# Round by round: a minibinder for a DUF985 domain-containing protein

The target is a DUF985 domain-containing protein.

Target sequence: MGERPELAAVLDMQPHPEGGWYRETWRSPVEFTPSGYGDTRAAATSIHFLLLPGERSAPHTVRSDELWFWHRGGPLLLNIDGEEIVLGPDVEHGQLLQAVVPGGVSQAARPAGDEYVLVSCIVSPGFDFADFRLD

Starting binder sequence: RLRPDQMTPAQKAAAVLEMGRGYAEAYVEAARRTGDLEELRERLEFLADWVEFNLEHNRADPPQ

Predicted starting complex, target first:
Amino acid sequence: MGERPELAAVLDMQPHPEGGWYRETWRSPVEFTPSGYGDTRAAATSIHFLLLPGERSAPHTVRSDELWFWHRGGPLLLNIDGEEIVLGPDVEHGQLLQAVVPGGVSQAARPAGDEYVLVSCIVSPGFDFADFRLD
Amino acid sequence: RLRPDQMTPAQKAAAVLEMGRGYAEAYVEAARRTGDLEELRERLEFLADWVEFNLEHNRADPPQ
């Protein structure tokens, strides 16, 4: 097991089973059974997610919508169903602070360069492994 | 569904085992489709790190 990066230690993050580092920051106490889900879900869930240079979020699909919010570091390349967008701080030159990945659509992510990237990811209806699939 | 801070250690261990089983199954199925054994090895190493961390820190946080 690799050593935990200092930023991940400060933010109390753990290794993600697909690479990178995460910490659940919120799980809504509001629950419901969304149409087509077959079981209850929290209204939404959120994490902090950290990718170091060379790490990535491999192509995958979640049943629910997922919002990505850029916080710090370098730009992030976010691939949504084969189309690549850039999350990052340079809003004057076309980088976005946030993006939505619609439920059922393949997504992947990696740092654009040699800097770490720290984001939040919000899933609504809230994340459950039953809704997750690798592509 | 219980949150990790509402779980006993035994409940946390059971949750980690169930999520770990799910990831292992997903990784093997993806490798069967692609034939990429090196990627499977890498993913299994990440999964092992995740399990180890949760056992060491007595956690069961779902990896979103």

All structures and binding effects described here are computed from models, and none has been tested by experiment.

## 1. Glutamate 39 to aspartate, glutamine 64 to tryptophan

This pair reduced predicted binding, so the starting design stayed the baseline. On helix 2, Asp39 kept Glu39's salt bridge with the target's Arg56. The larger change was in the C-terminal loop. Gln64 had hydrogen-bonded through its side chain to the target's Thr45 and the backbone of Cys121, and through its own backbone to His16. Trp64 lost all three, gaining a hydrogen bond to Glu18 and broad packing that included His16, Ile47, Phe127 and Phe132. Perhaps the added surface did not repay the lost polar contacts, though the two substitutions were not separated.

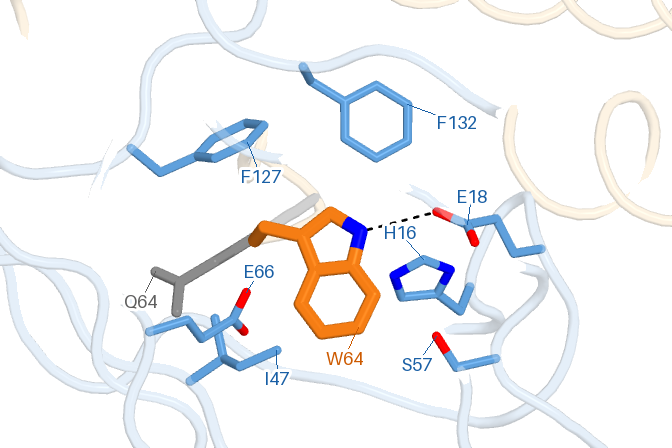
Glutamine 64 to tryptophan, with the old side chain in gray, the new one in orange and target residues including His16, Glu18, Ile47, Phe127 and Phe132 in blue. Here and below, any dashes link polar atoms that lie close in one sampled model; the text goes by what most predictions agree on, which may be fewer bonds.

## 2. Arginine 33 to lysine, aspartate 49 to glutamine

Predicted binding was essentially unchanged, and the baseline was kept. Arg33, on helix 1, had hydrogen-bonded to the backbone of the target's Leu134, while Lys33 made no lasting contact. Asp49, on helix 2, had rested against Met1 and Pro15, and Gln49 kept only Pro15. Nearby, the backbone of the binder's Pro63 picked up a hydrogen bond to His16. These small losses and gains may have offset one another.

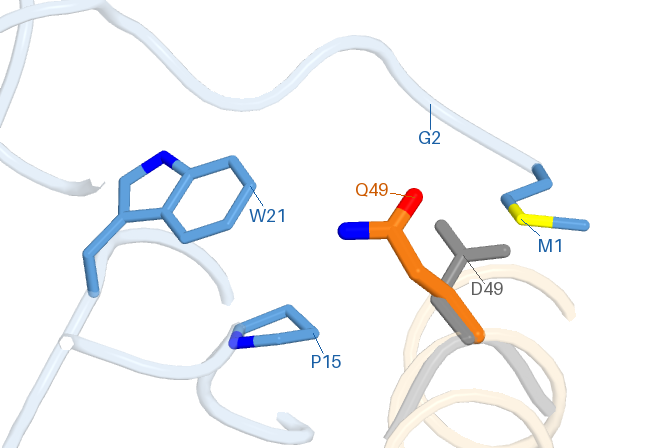
Aspartate 49 to glutamine, shown with the target's Met1, Gly2, Pro15 and Trp21.

## 3. Phenylalanine 46 to isoleucine, proline 62 to glutamate

Predicted binding was greatly reduced, and neither substitution was carried forward. Phe46, on helix 2, had packed against the target's Pro17, Glu18 and Gly19; Ile46 only grazed Pro17. In the C-terminal loop, Pro62 had lightly touched Tyr22, Glu24 and Arg27, and Glu62 touched nothing consistently. The whole binder also shifted: Trp50 exchanged its contacts with Tyr22 for new ones at Pro15, and Arg59 lost its salt bridge with Asp12. Isoleucine's shorter side chain may reach this surface poorly, but the shared result cannot be assigned to it alone.

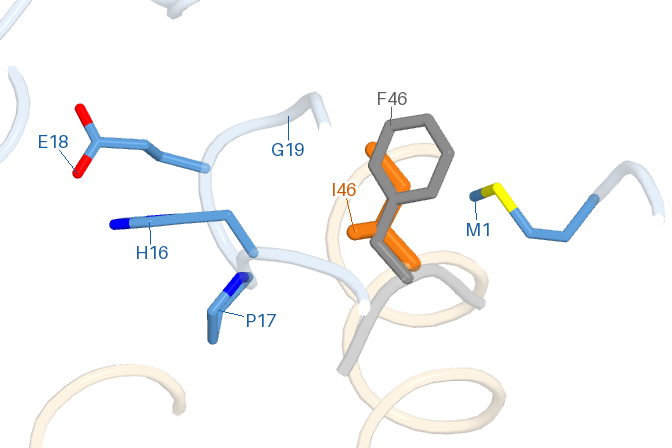
Phenylalanine 46 to isoleucine, shown with the target's Met1, His16, Pro17, Glu18 and Gly19.

## 4. Tyrosine 27 to arginine, phenylalanine 53 to glutamine

This combination greatly reduced predicted binding, leaving the baseline as it was. Tyr27, on helix 1, had hydrogen-bonded to the backbone of the target's Pro17 and packed against Glu18 and Leu134. Phe53, on helix 2, had covered Arg4, Gln14 and Pro15. The model could not place the variant reliably, so there are no new contacts to compare. Both substitutions removed an aromatic ring from the interface, a plausible cost, but the round does not show which mattered more.

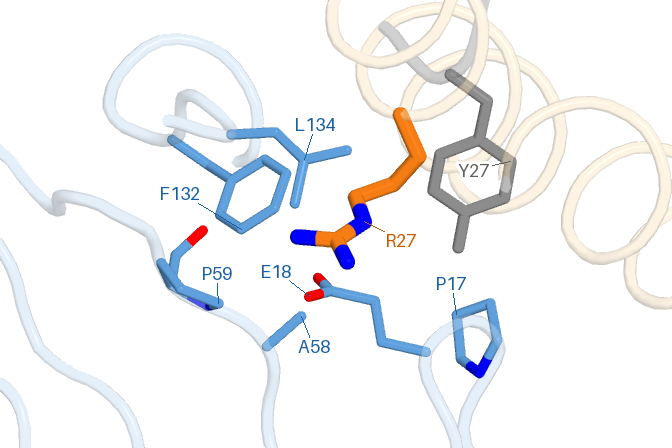
Tyrosine 27 to arginine, laid onto the earlier pose beside the target's Pro17, Glu18, Ala58, Pro59, Phe132 and Leu134.

## 5. Glutamine 64 to leucine

On its own, this substitution reduced predicted binding, and Gln64 was retained. Leu64 packed against the target's Phe127 and Phe132 but lost the side-chain hydrogen bonds to Thr45 and the Cys121 backbone, the backbone hydrogen bond to His16, and the packing on Ile47 and Val123. Pro63 took up a backbone hydrogen bond to His16, and Ala26 now packed on Leu134, while Tyr27 lost its packing on Glu18. Leucine's side chain cannot hydrogen-bond, which probably accounts for part of the drop.

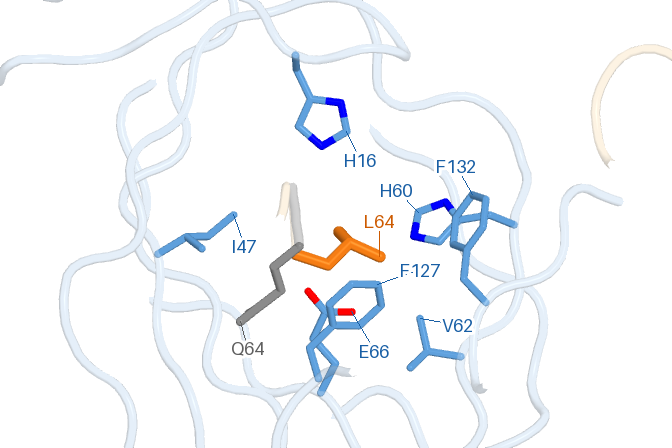
Glutamine 64 to leucine, shown with the target's His16, Ile47, His60, Val62, Glu66, Phe127 and Phe132.

## 6. Alanine 26 to leucine, glutamate 52 to arginine

Predicted binding was improved, and both substitutions entered the baseline. Ala26, on helix 1, had only brushed the target's Phe129 and Leu134; Leu26 packed on Phe129 and Phe132. Glu52, on helix 2, had rested on Met1, whereas Arg52 made no lasting contact. Elsewhere, Pro62 gained packing on Arg27 and Pro63 a backbone hydrogen bond to His16, while Arg33 lost its bond to the Leu134 backbone. Extra nonpolar bulk beside two phenylalanines is a likely source of the gain, though arginine 52 was never tested apart from it.

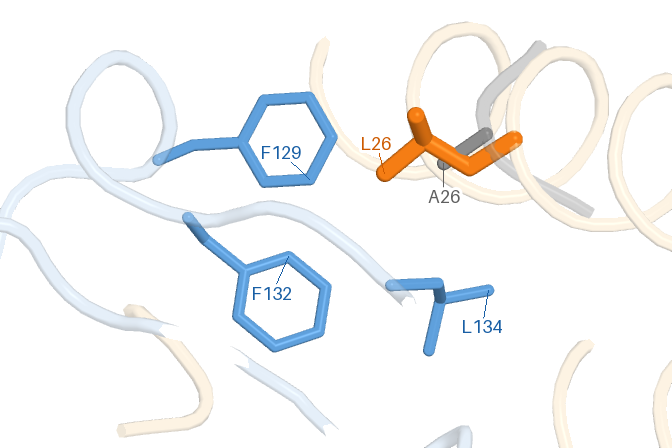
Alanine 26 to leucine, shown with the target's Phe129, Phe132 and Leu134.

## 7. Glutamine 64 to asparagine

Predicted binding was greatly reduced by this single substitution, so glutamine returned. Asn64 kept the backbone hydrogen bond to the target's His16 and the packing on Ile47, Val123 and Phe127. It lost the side-chain hydrogen bonds to Thr45 and the backbone of Cys121. Asparagine carries the same amide group on a shorter side chain, so reach is the probable difference. Contacts from Pro62 to Arg27 and from the Pro63 backbone to His16 disappeared as well.

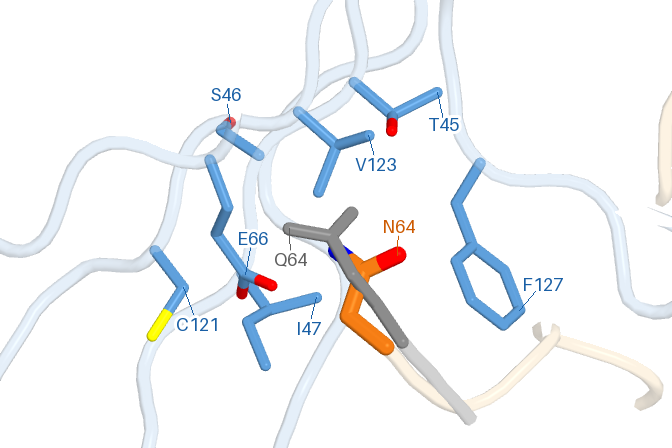
Glutamine 64 to asparagine, shown with the target's Thr45, Ser46, Ile47, Glu66, Cys121, Val123 and Phe127.

## 8. Tyrosine 27 to glutamine

This lone substitution greatly reduced predicted binding, and the baseline kept its tyrosine. Tyr27 combined a hydrogen bond to the backbone of the target's Pro17 with packing on Glu18 and Leu134. With Gln27 the model gave no dependable placement, so the new contacts are unknown. Glutamine can still hydrogen-bond but has no ring, which suggests that the aromatic surface matters here.

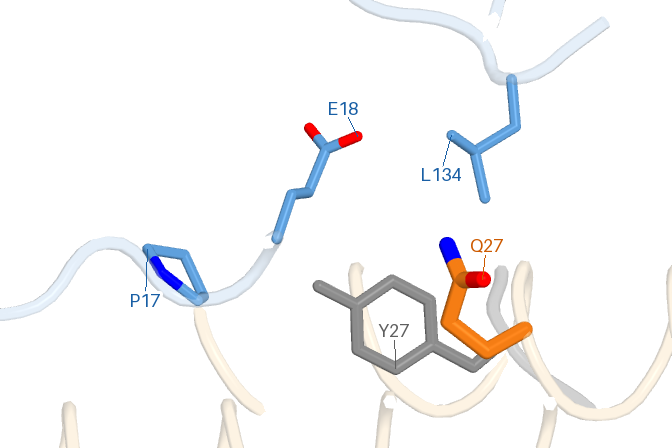
Tyrosine 27 to glutamine, laid onto the earlier pose beside the target's Pro17, Glu18 and Leu134.

## 9. Proline 4 to valine, proline 62 to arginine

Together these greatly reduced predicted binding, and both prolines stayed. Both sit in loops: Pro4 lightly touched the target's Arg27, and Pro62 packed on Arg27 and Phe127. The variant's pose was too uncertain to show what replaced those contacts. Arg62 would put a charged chain where a compact nonpolar residue had been, a possible cost, but valine 4 may have contributed too.

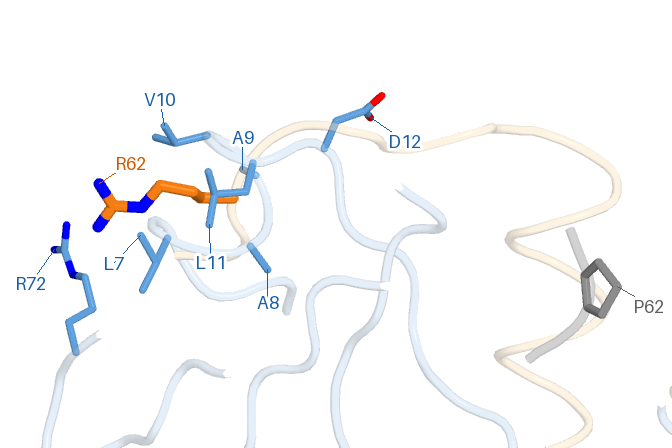
Proline 62 to arginine, laid onto the earlier pose beside target residues Leu7 through Asp12 and Arg72.

## 10. Tyrosine 27 to glutamate, tryptophan 50 to phenylalanine, phenylalanine 53 to glutamine

Predicted binding was greatly reduced, and the baseline did not move. Besides the Tyr27 and Phe53 contacts already described, this round altered Trp50 on helix 2, which hydrogen-bonded to the target's Gln14 and Tyr22 and packed on Pro17 and Tyr22. No trustworthy pose emerged for the triple variant. Two rings were lost, and Phe50 kept a ring without any side-chain hydrogen-bonding group. The individual costs cannot be told apart.

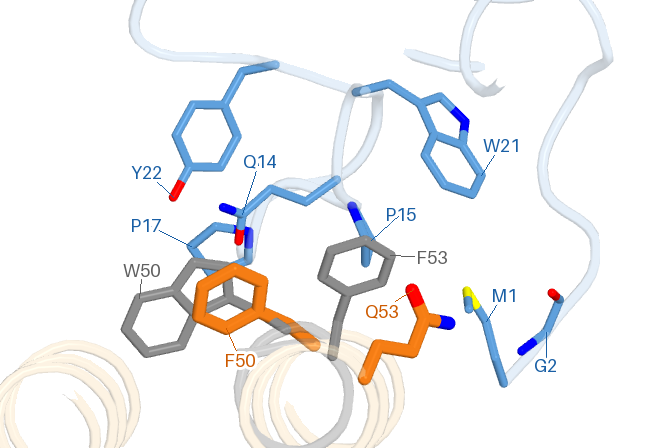
Tryptophan 50 to phenylalanine and phenylalanine 53 to glutamine, laid onto the earlier pose beside target residues including Gln14, Pro15, Pro17 and Tyr22.

## 11. Leucine 26 to phenylalanine, tyrosine 27 to leucine, aspartate 61 to glutamate

This trio also greatly reduced predicted binding, and none of it was kept. Leu26 had packed on the target's Phe129 and Phe132. Asp61, in the C-terminal loop, made a backbone hydrogen bond to Tyr22 while its negative charge sat near Glu24, and glutamate would retain that charge. The model again failed to settle on a pose. Leu27 is nonpolar but cannot replace tyrosine's hydrogen bond to the Pro17 backbone, a likely part of the loss.

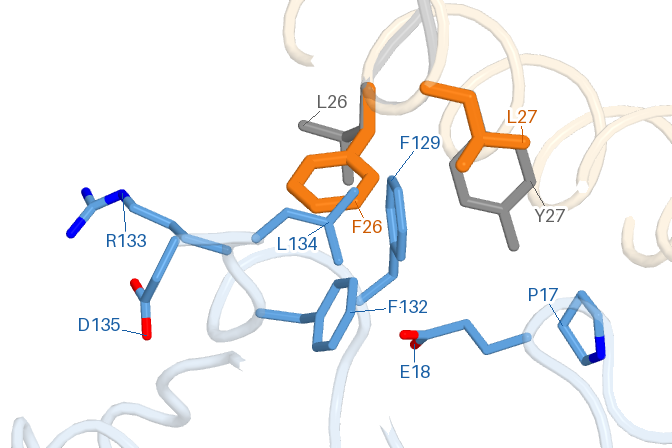
Leucine 26 to phenylalanine and tyrosine 27 to leucine, laid onto the earlier pose beside target residues including Pro17, Glu18, Phe129, Phe132 and Leu134.

## 12. Phenylalanine 46 to arginine

Predicted binding was improved, and this single substitution joined the baseline. Phe46 had packed on the target's Pro17, Glu18 and Gly19. Arg46 kept packing on Pro17 and added a side-chain hydrogen bond to that residue's backbone, giving up the other two contacts. Glu39's salt bridge with Arg56 also vanished from the model. Arginine's long, polar side chain probably suits this spot because it can both reach Pro17 and hydrogen-bond there.

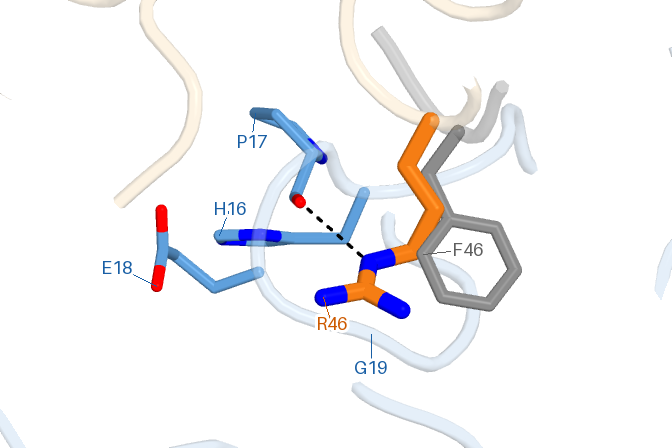
Phenylalanine 46 to arginine, shown with the target's His16, Pro17, Glu18 and Gly19.

## 13. Aspartate 49 to leucine, phenylalanine 53 to aspartate, glutamine 64 to histidine

These three together greatly reduced predicted binding, so the baseline stood. In it, Asp49 hydrogen-bonded to the backbone of the target's Met1, Phe53 packed on Arg4, Gln14 and Pro15, and Gln64 held its network around His16, Thr45 and Cys121. The variant had no reliable pose. Replacing Phe53 with a small, charged aspartate would remove nonpolar surface, which may have hurt, but the other two changes are equally open to suspicion.

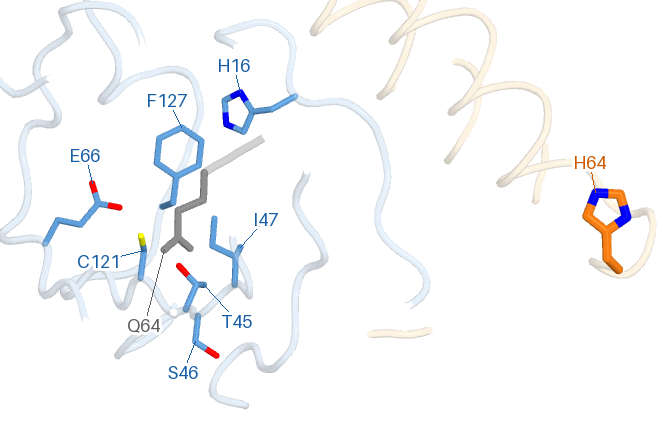
Glutamine 64 to histidine, laid onto the earlier pose beside the target's His16, Thr45, Ser46, Ile47, Glu66, Cys121 and Phe127.

## 14. Glutamate 56 to methionine, glutamine 64 to tryptophan

Predicted binding was greatly reduced, and both original residues remained. Position 56, on helix 2, had no lasting target contact before or after. Trp64 packed on the target's His16, Glu18, His60, Phe127 and Phe132 but lost every hydrogen bond made by Gln64. Arg43 gained a salt bridge with Glu18 and a hydrogen bond to the Pro59 backbone, evidently without making up the difference. The contacts point toward position 64, where lost polar contacts are the likeliest cost, though methionine 56 was not tested separately.

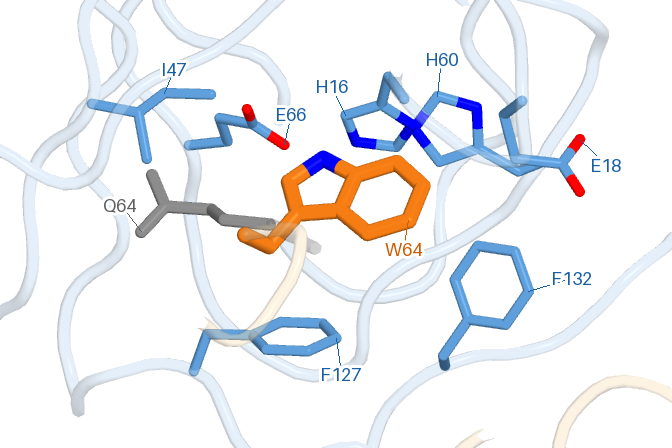
Glutamine 64 to tryptophan, shown with the target's His16, Glu18, Ile47, His60, Glu66, Phe127 and Phe132.

## 15. Arginine 1 to lysine, arginine 59 to glutamine

This pair reduced predicted binding, and both arginines were kept. Lys1, at the flexible N-terminus, held the salt bridge with the target's Asp128 and added one with Asp39, though it sat near the like-charged Arg41. In the C-terminal loop, Arg59 had made a salt bridge with Asp12 and a hydrogen bond to its backbone; Gln59 merely skimmed Gln14. Uncharged glutamine cannot form that salt bridge, a reasonable explanation for the decline.

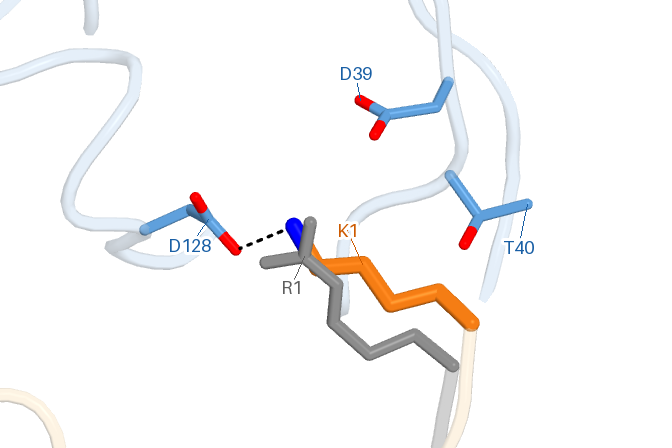
Arginine 1 to lysine, shown with the target's Asp39, Thr40 and Asp128.

## 16. Tryptophan 50 to tyrosine

Predicted binding was about the same, so the baseline kept its tryptophan. Tyr50 still packed on the target's Pro17 but lost the hydrogen bonds to Gln14 and Tyr22 and the packing on Tyr22. Tyr23 gained packing on Glu18. The contacts alone do not explain why so little changed; the retained aromatic ring on Pro17 may have been enough.

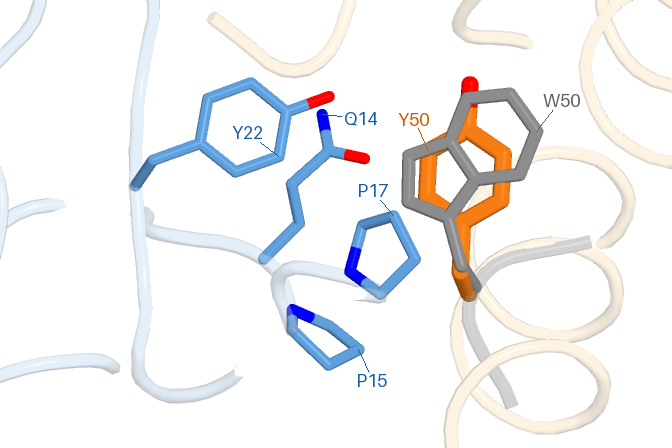
Tryptophan 50 to tyrosine, shown with the target's Gln14, Pro15, Pro17 and Tyr22.

## 17. Methionine 19 to serine, arginine 33 to valine, phenylalanine 53 to methionine

Predicted binding was greatly reduced, and none of the three was adopted. On helix 1, Met19 and Arg33 had only lightly touched the target's Phe129 and Leu134, and their replacements touched nothing consistently. Met53 still packed on Gln14 and Pro15 but lost Arg4. Arg3 and Trp50 each lost a hydrogen bond as well. Less nonpolar surface at position 19 and no ring at 53 may both have cost something, but the contact changes look modest for so large a drop.

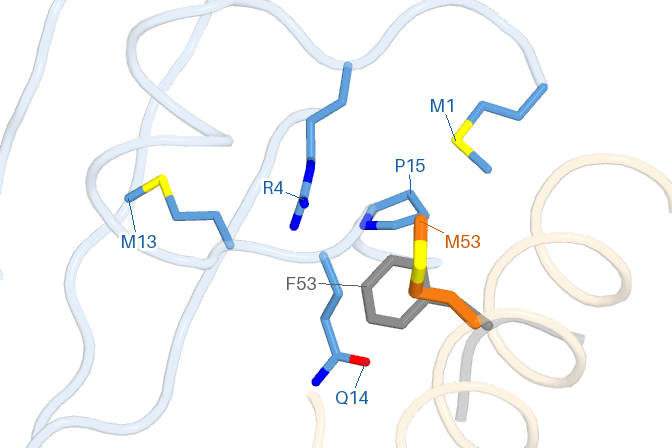
Phenylalanine 53 to methionine, shown with the target's Met1, Arg4, Met13, Gln14 and Pro15.

## 18. Tyrosine 23 to leucine, threonine 34 to serine, aspartate 61 to alanine

Predicted binding was improved, and all three substitutions became part of the baseline. Leu23, on helix 1, kept Tyr23's packing on the target's Pro17 and Phe129 but not on Phe132, while Met19 gained packing on Phe129. Position 34 made no lasting contact either way. Ala61 preserved the backbone hydrogen bond to Tyr22 and removed a negative charge from beside Glu24. Relief of that repulsion may have helped, but the three effects were not separated.

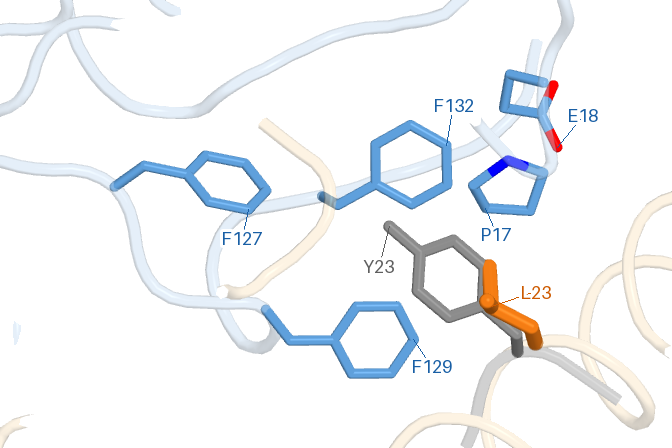
Tyrosine 23 to leucine, shown with the target's Pro17, Glu18, Phe127, Phe129 and Phe132.

## 19. Arginine 43 to isoleucine

This single substitution greatly reduced predicted binding, and the baseline kept Arg43. On helix 2, that arginine formed a salt bridge with the target's Glu18 and packed on Leu134. Ile43 made no lasting contact. Tyr27 gained packing on Pro17 and Ala30 on Leu134, while Pro4 lost its contact with Arg27. Isoleucine has no charge to pair with Glu18, the most likely reason for the loss.

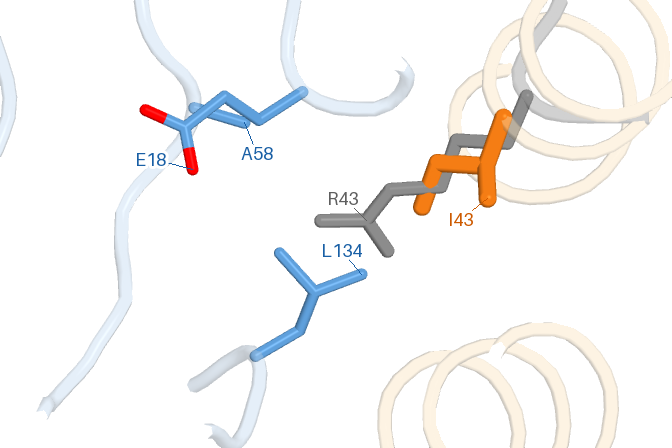
Arginine 43 to isoleucine, shown with the target's Glu18, Ala58 and Leu134.

## The final design

The best design was the baseline set in round 18. It carries leucine 23, leucine 26, serine 34, arginine 46, arginine 52 and alanine 61, and its predicted binding is far better than the starting design's.

Final binder sequence: RLRPDQMTPAQKAAAVLEMGRGLAELYVEAARRSGDLEELRERLERLADWVRFNLEHNRAAPPQ

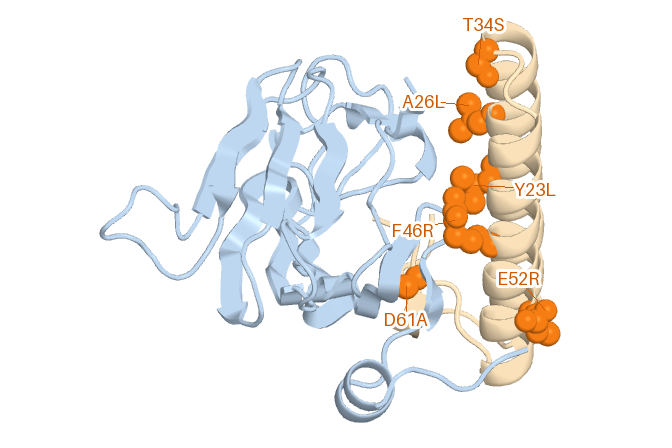
The whole final complex, with the target in pale blue, the binder in pale orange and side chains that differ from the start as orange spheres.

## What this target wants from a binder

The predictions favor a glutamine at position 64, whose side chain reaches the target's Thr45 and the Cys121 backbone. Leucine and asparagine each lost ground alone; tryptophan and histidine did so in combinations. Tyrosine 27 looks just as demanding: glutamine failed by itself, and arginine, glutamate and leucine fared no better in company. Pairing a ring with a hydrogen bond to the Pro17 backbone seems to suit that site.

Along helix 2, positive charge is favored at two places. Arginine 43 pairs with Glu18, and arginine 46 bonds to the Pro17 backbone. Position 50 accepted tyrosine in place of tryptophan. Phenylalanine 53 is probably worth keeping over Arg4, Gln14 and Pro15, though it was only ever changed alongside other residues.

On helix 1, leucines at 23 and 26 give nonpolar cover to Phe129, but both arrived with other substitutions. In the loops, arginine 59 appears useful opposite Asp12, and an uncharged residue at 61 may avoid repulsion from Glu24. The evidence for keeping proline 62 is similarly shared.

What the predictions advise against is trading Gln64's hydrogen bonds for greasy bulk, removing the ring at 27, or removing the charge at 43.